Our target is a PAS domain-containing protein from Methanobacterium: MVEISLDAILLTTPDGLILTANTKASEIFGYSEEEFVKLGRSGIVDNKDPKLPIILEEIRLKGEVKSELTFIRKNGEKLRAVISSRIFKDEKGNEMIIRIIRDMSDRLLAEENLKESEDH

We start from this 67-residue minibinder: MPPLRVFVFKLGDYRARAYVDPNSGVVKIEFEEDSVELPLPEDFEDFDDDTLIEIAKLVAKELLKRR

Computed backbone of the complex, before any changes:
């Protein structure tokens, strides 16, 4: 069975440590799990994206968020994606955040090509 | 009322279960003697089974590391 709908998934702490990541995340971003752990959230996001502070505040206030955000792949390319995040606690009360990331690159590229075609 | 969804998976030598409540969006993950309840984001109905299983696997993997 072709696995065509699996999303990139990260498990993080609230302060941005990446604890683990699934295989799809590695495929999309180009990082190994160990690289994700060393980089943390700040190493894979475009830190100048104006959505980032909004996303962080929403998680702090409501415990969850769904938003678009720009990420940076290992090769330096920008990746626009939808992120869905939810905070929860483990059995010892430690907070963690599950983050589901849906790549929008092909759709956005197709929209850009159509827009350029109509202008010319 | 849709029934709970149950997924059983292995993580190395260990076995884990995930129970997904389709009404509340809560996933209960049982791993050996431990369990954790994970409320999914509000858009959880958009997640397919493969995504739910992967979420459960990642959480169980982290619980294993912390033992």
């Amino acid at each position: 069975m072709v696995e065509i709908s699996l999303d990139a998934i990260l498990l993080t702490t609230p302060d941005g440590l990446i604890l683990t990541a699934n295989t799809k995340a590695s495929e999309i971003f180009g990082y190994s799990e160990e690289e994700f752990v060393k980089l943390g959230r700040s190493g894979i996001v475009d830190n100048k994206d104006p959505k980032l502070p909004i996303i962080l505040e929403e998680i702090r206030l409501k415990g969850e968020v769904k938003s678009e955000l720009t990420f940076i792949r290992k090769n330096g390319e920008k990746l626009r994606a939808v992120i869905s995040s939810r905070i929860f606690k483990d059995e010892k009360g430690n907070e963690m955040i599950i983050r589901i990331i849906r790549d929008m690159s092909d759709r956005l590229l197709a929209e850009e090509n159509l827009k350029e075609s109509e202008d010319h | 009322m849709p029934p709970l969804r149950v997924f059983v998976f292995k993580l190395g030598d260990y076995r884990a279960r995930a129970y997904v409540d389709p009404n509340s969006g809560v996933v209960k993950i049982e791993f050996e003697e431990d369990s954790v309840e994970l409320p999914l984001p509000e858009d959880f109905e958009d997640f397919d089974d493969d995504t739910l299983i992967e979420i459960a696997k990642l959480v169980a993997k982290e619980l294993l590391k912390r033992r």

The site is mostly a face of β-strands, where the target's hydrophobic I9, L11, L19, F88, I98 and I100 lie among charged neighbours such as K66, R86 and D90. The binder covers it with a strand, a loop and a helix. All the structures here are computational predictions, and every effect is calculated from their interfaces rather than measured. Each design modifies the best so far, which we call the template.

We begin with L58V, in the binder's helix, where leucine rests against target I9, T20, A21 and N22. Computed binding goes up. Valine keeps I9, T20 and N22 and picks up target L11, so a shorter side chain may seat the helix better on the sheet. This becomes the template.

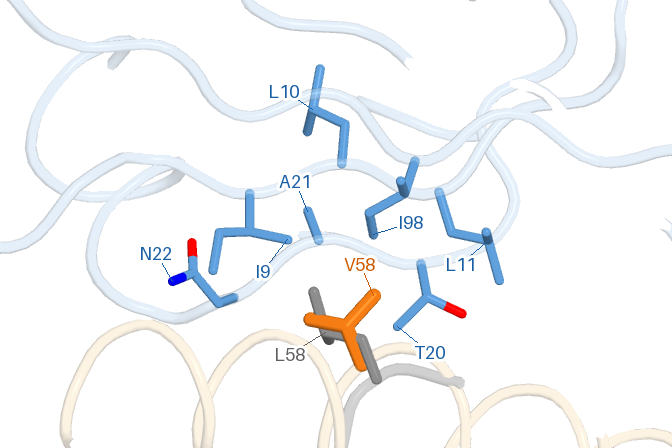
L58V beside target I9, L11, T20 and N22, with the old side chain gray, the new one orange and target residues blue. Each close-up shows one of several predicted models, with close polar atoms joined by dashes; some don't hold up in repeat predictions, and the text doesn't count them.

Next is T51W, at a helix threonine that only grazes target D7 and I9. The change is predicted to weaken binding. Tryptophan reaches target L6, D7 and I100 and hydrogen-bonds to the S5 backbone, but the binder's loop loses contacts with target E64, S84 and R86. The bulky ring probably displaces that loop.

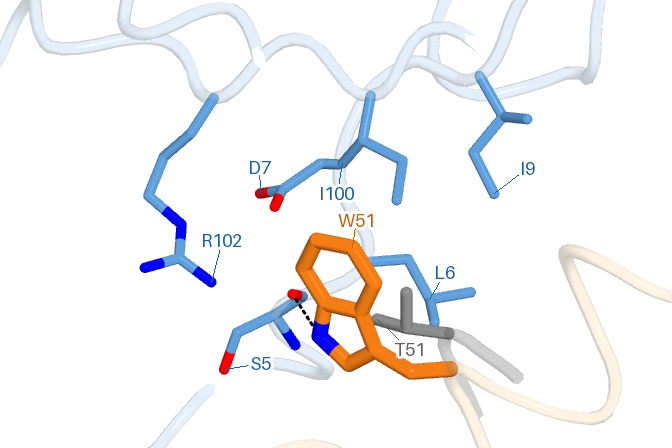
T51W with target S5, L6, D7 and I100.

In the loop itself, D46F replaces an aspartate that brushes target K66. Computed binding stays about the same. The phenylalanine finds no lasting partner, and we keep the template.

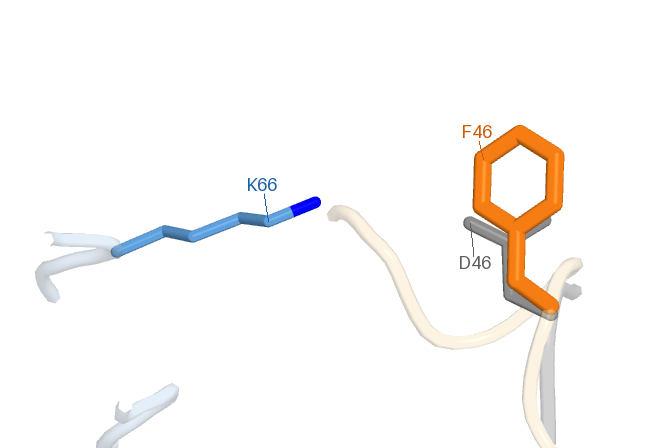
D46F and target K66.

Back on the helix, E62H changes a glutamate that lies against target L11 and L19 and hydrogen-bonds to T20. The prediction is stronger binding. Histidine keeps both leucine contacts, while the backbone of binder V58 now bonds to T20. A largely neutral ring plausibly suits this greasy patch better than a carboxylate. H62 joins V58 in the template.

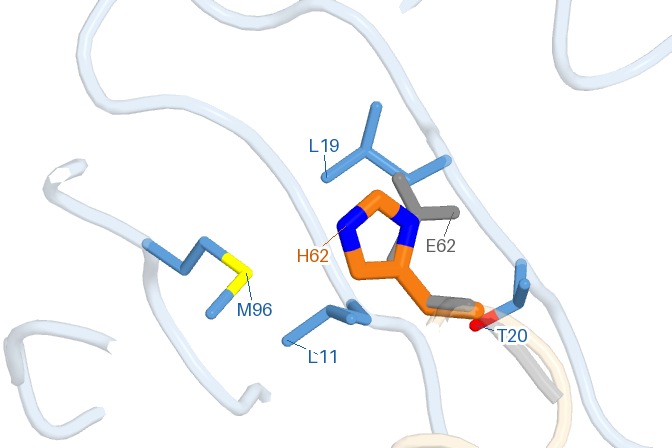
E62H among target L11, L19, T20 and M96.

Now consider E37M, on the binder's strand, where glutamate skims target F88 and K89. Predicted binding hardly moves. Methionine is just as loosely engaged, which suggests a peripheral position, and it is not kept.

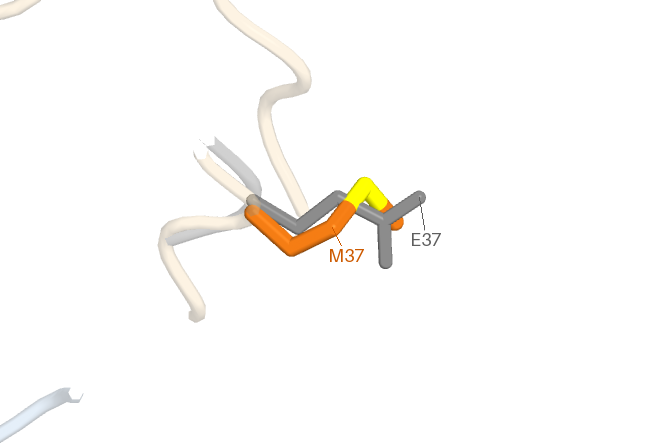
E37M, with no target residue near enough to draw.

D34E lengthens a strand aspartate that sits near the like charge of target E91. Computed binding holds level. That close approach disappears and binder S35 hydrogen-bonds to E91, but binder R66 loses its salt bridge to the same residue. The effects may cancel, and D34 stays.

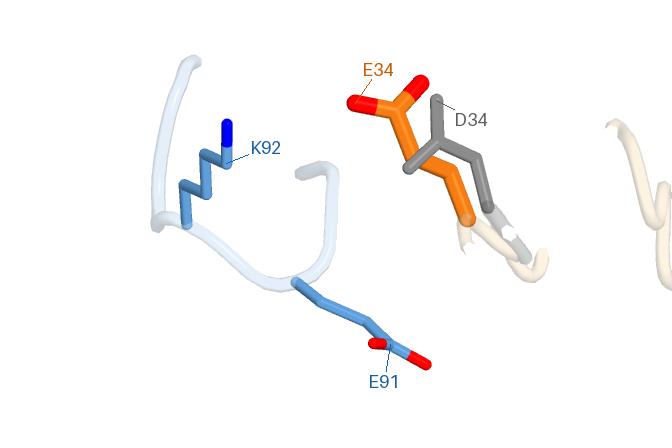
D34E near target E91 and K92.

With E54L we change a helix glutamate that hydrogen-bonds to target N22. Computed binding goes down. Leucine settles against target I9, but the N22 bond is gone, as is the bond from binder V58 to target T20. The hydrophobic contact apparently does not repay those polar losses.

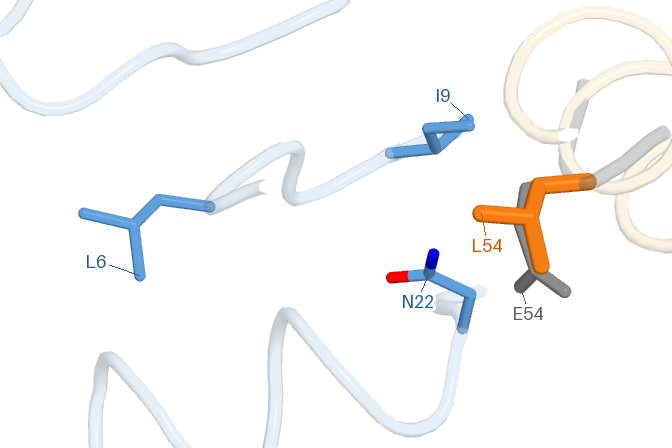
E54L with target L6, I9 and N22.

What about L40Y, at a loop leucine in marginal contact with target R86? It is predicted to weaken binding. Tyrosine gains no stable contact, while binder L38 loses target I98, and binder P41 loses target S84 and I100. Accommodating the ring seems to unseat its neighbours.

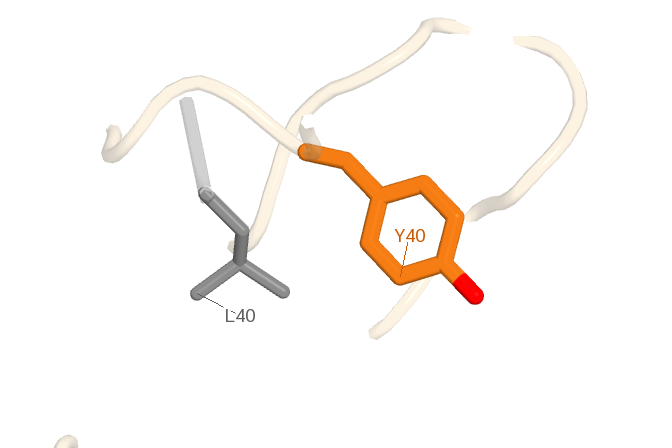
L40Y, with the old binder overlaid on the new pose and no target residue close enough to draw.

D46E returns to the loop aspartate, now at the fringe of target K66 and R102. There is no real change in computed binding, although glutamate forms salt bridges with both. Perhaps the cost of shedding water and ordering flexible side chains offsets the attraction. The template stands.

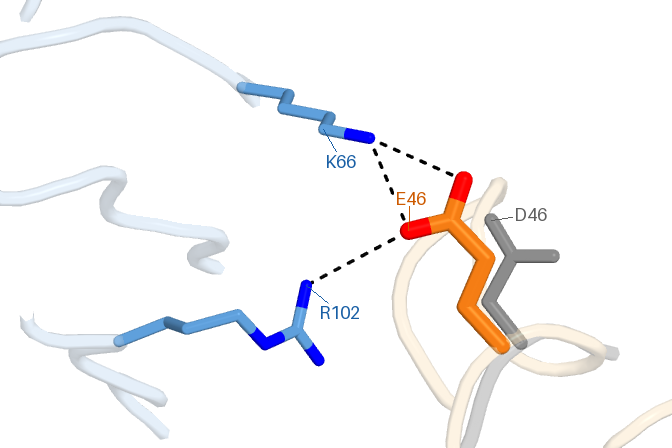
D46E alongside target K66 and R102.

The next design is D43N+K61I. Binder D43 forms a salt bridge with target K66 and a hydrogen bond with S84; binder K61 touches target T20 and pairs with E33. Predicted binding is essentially unchanged. Both bridges go, but asparagine keeps the S84 bond and isoleucine keeps T20. Binder D46 now pairs with K66, possibly compensating. Neither change is carried forward.

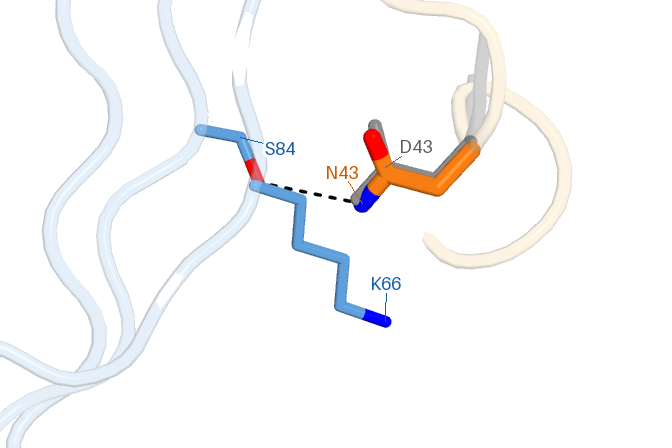
D43N next to target K66 and S84.

In V36G+D48S, the strand valine lies against target F88 and D90, and the loop aspartate has no regular partner. Computed binding comes out about even. Neither new residue holds the target, but the backbone of binder L40 gains a hydrogen bond to target R86, which may help offset the lost packing. We stay with the template.

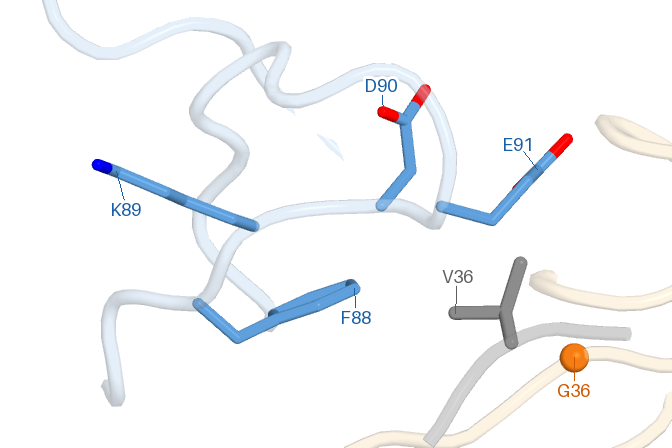
V36G with target F88, K89, D90 and E91.

K65R changes a helix lysine that bonds to the backbone of target L19 and pairs with target E33. The design is predicted to bind about as well as before. Arginine keeps the salt bridge without the backbone bond, so that bond looks dispensable here. Lysine remains.

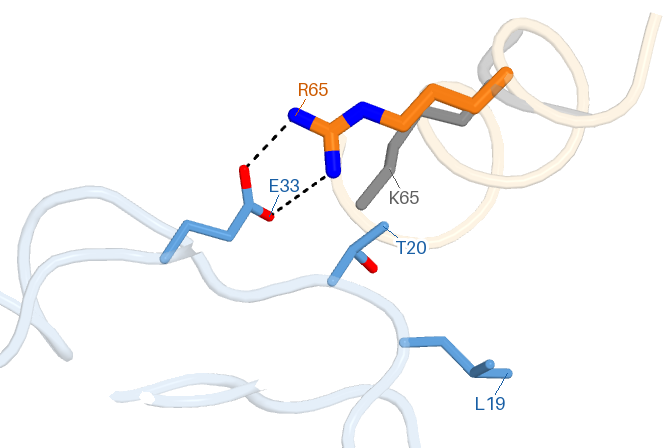
K65R beside target L19, T20 and E33.

Now take F47N+H62F. The loop phenylalanine leans on target I100, and the histidine on target L11 and L19. Computed binding falls. F62 keeps both leucines and adds target M96, whereas N47 loses hold, and the loop gives up contacts with target S84 and E64. Removing a hydrophobic support from the loop is a likely cause, but we cannot separate the two changes.

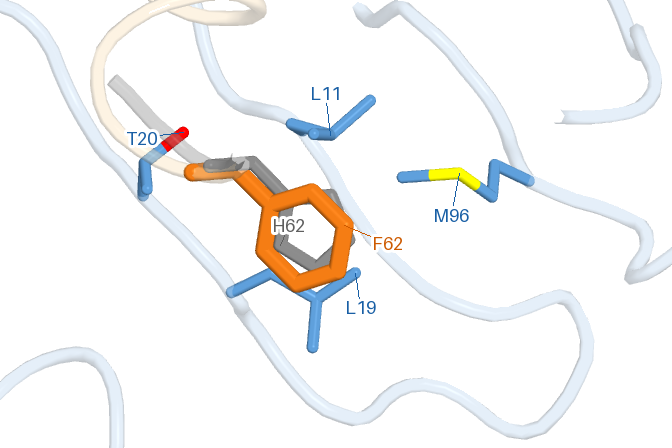
H62F among target L11, L19, T20 and M96.

K65S+R66H alters the end of the helix. Binder K65 engages target L19 and E33, while binder R66 forms salt bridges with target D90 and E91, close to the like charge of K92. Together they are predicted to weaken binding. Serine has no lasting contact, and histidine only brushes K92. The lost charge pairs probably matter, though either position could be responsible.

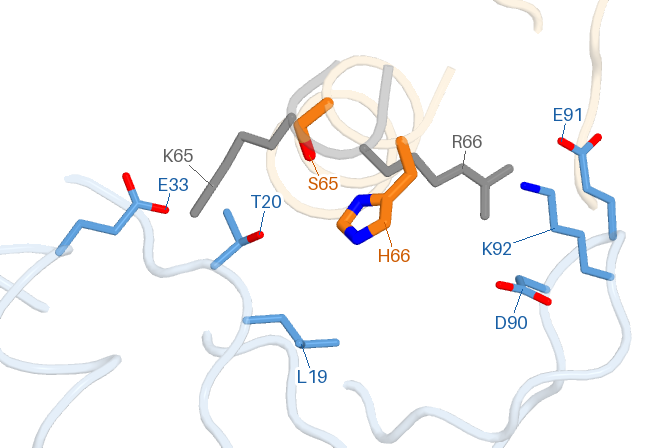
K65S+R66H with target L19, E33, D90, E91 and K92.

R66W changes only that arginine, the partner of target D90 and E91. Computed binding drops. Tryptophan finds nothing to hold, and the bond from binder V58 to target T20 also goes. As with histidine, the likely lesson is that these acids prefer a long, positively charged partner.

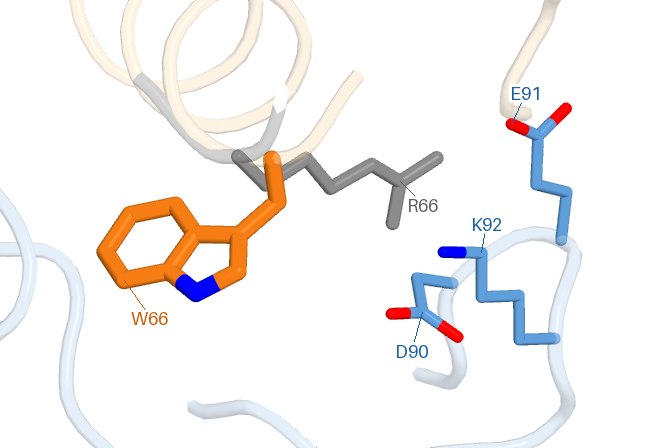
R66W near target D90, E91 and K92.

In E42N, the loop glutamate makes a backbone hydrogen bond to target E64, with their negative charges close together. Predicted binding is little altered. Asparagine keeps that bond, adds another to E64 and removes the repulsion, so the contacts do not explain the lack of gain. We keep E42.

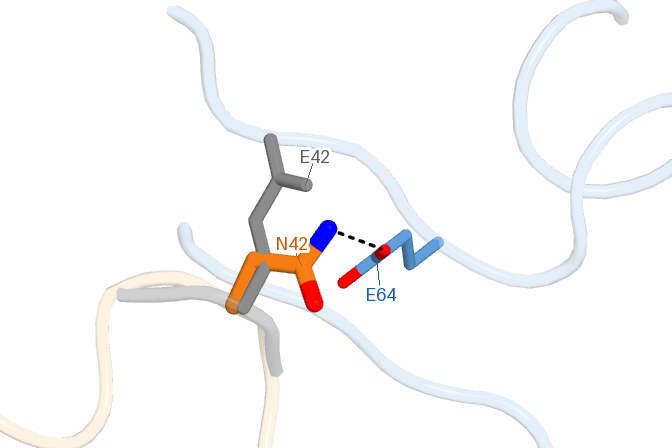
E42N and target E64.

P39D+E54D changes both strand and helix. The proline rests on target R86 and F88, and the glutamate hydrogen-bonds to target N22. Computed binding goes up, and both changes enter the template. D39 gives up F88 but forms a salt bridge with R86; D54 keeps the N22 bond and fits against target S5 and N22. The new charge pair and a snugger polar fit may both help, but neither is tested alone.

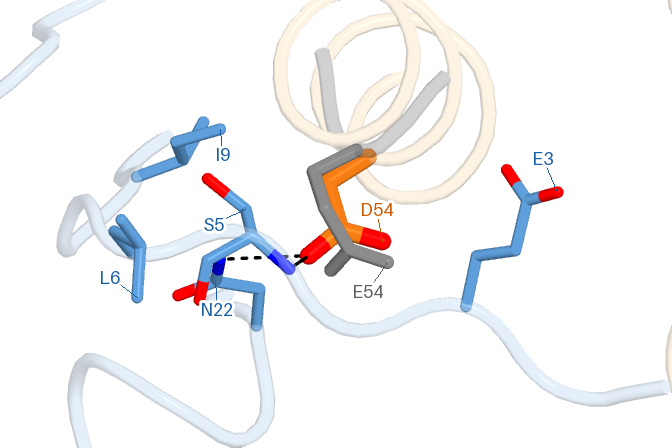
E54D with target S5, L6, I9 and N22.

That makes L58V+E62H+P39D+E54D our best design, with a confidently modelled interface and predicted binding far stronger than at the start: MPPLRVFVFKLGDYRARAYVDPNSGVVKIEFEEDSVELDLPEDFEDFDDDTLIDIAKVVAKHLLKRR

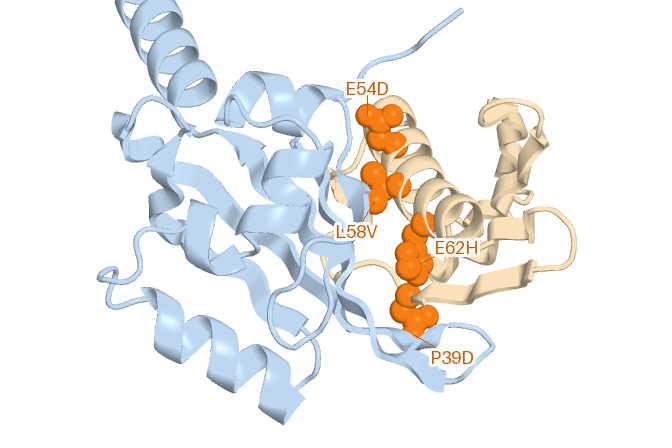
The whole final complex, with the target pale blue, the binder pale orange and side chains that differ from the start as orange spheres.

So what does this target want? The predictions favor modestly sized side chains over its hydrophobic sheet: valine at binder position 58, against target I9 and L11, and histidine rather than glutamate at 62, against target L11, L19 and M96. Binder L38, P41, F47 and I55 extend that cover over target F88, I98 and I100, although none is changed on its own.

Around the edge, they favor matched polar partners. That means arginine at binder position 66 for target D90 and E91 and, on evidence from the pair together, aspartates at 39 for target R86 and at 54 for target N22.

They argue against large aromatics at binder positions 40 and 51, which appear to disturb the loop, against leucine at 54, and against removing the charge at 66. Binder F47 is probably worth keeping too. And as D46E and E42N show, an extra salt bridge or hydrogen bond need not raise computed binding, so judge each change by what happens across the whole interface.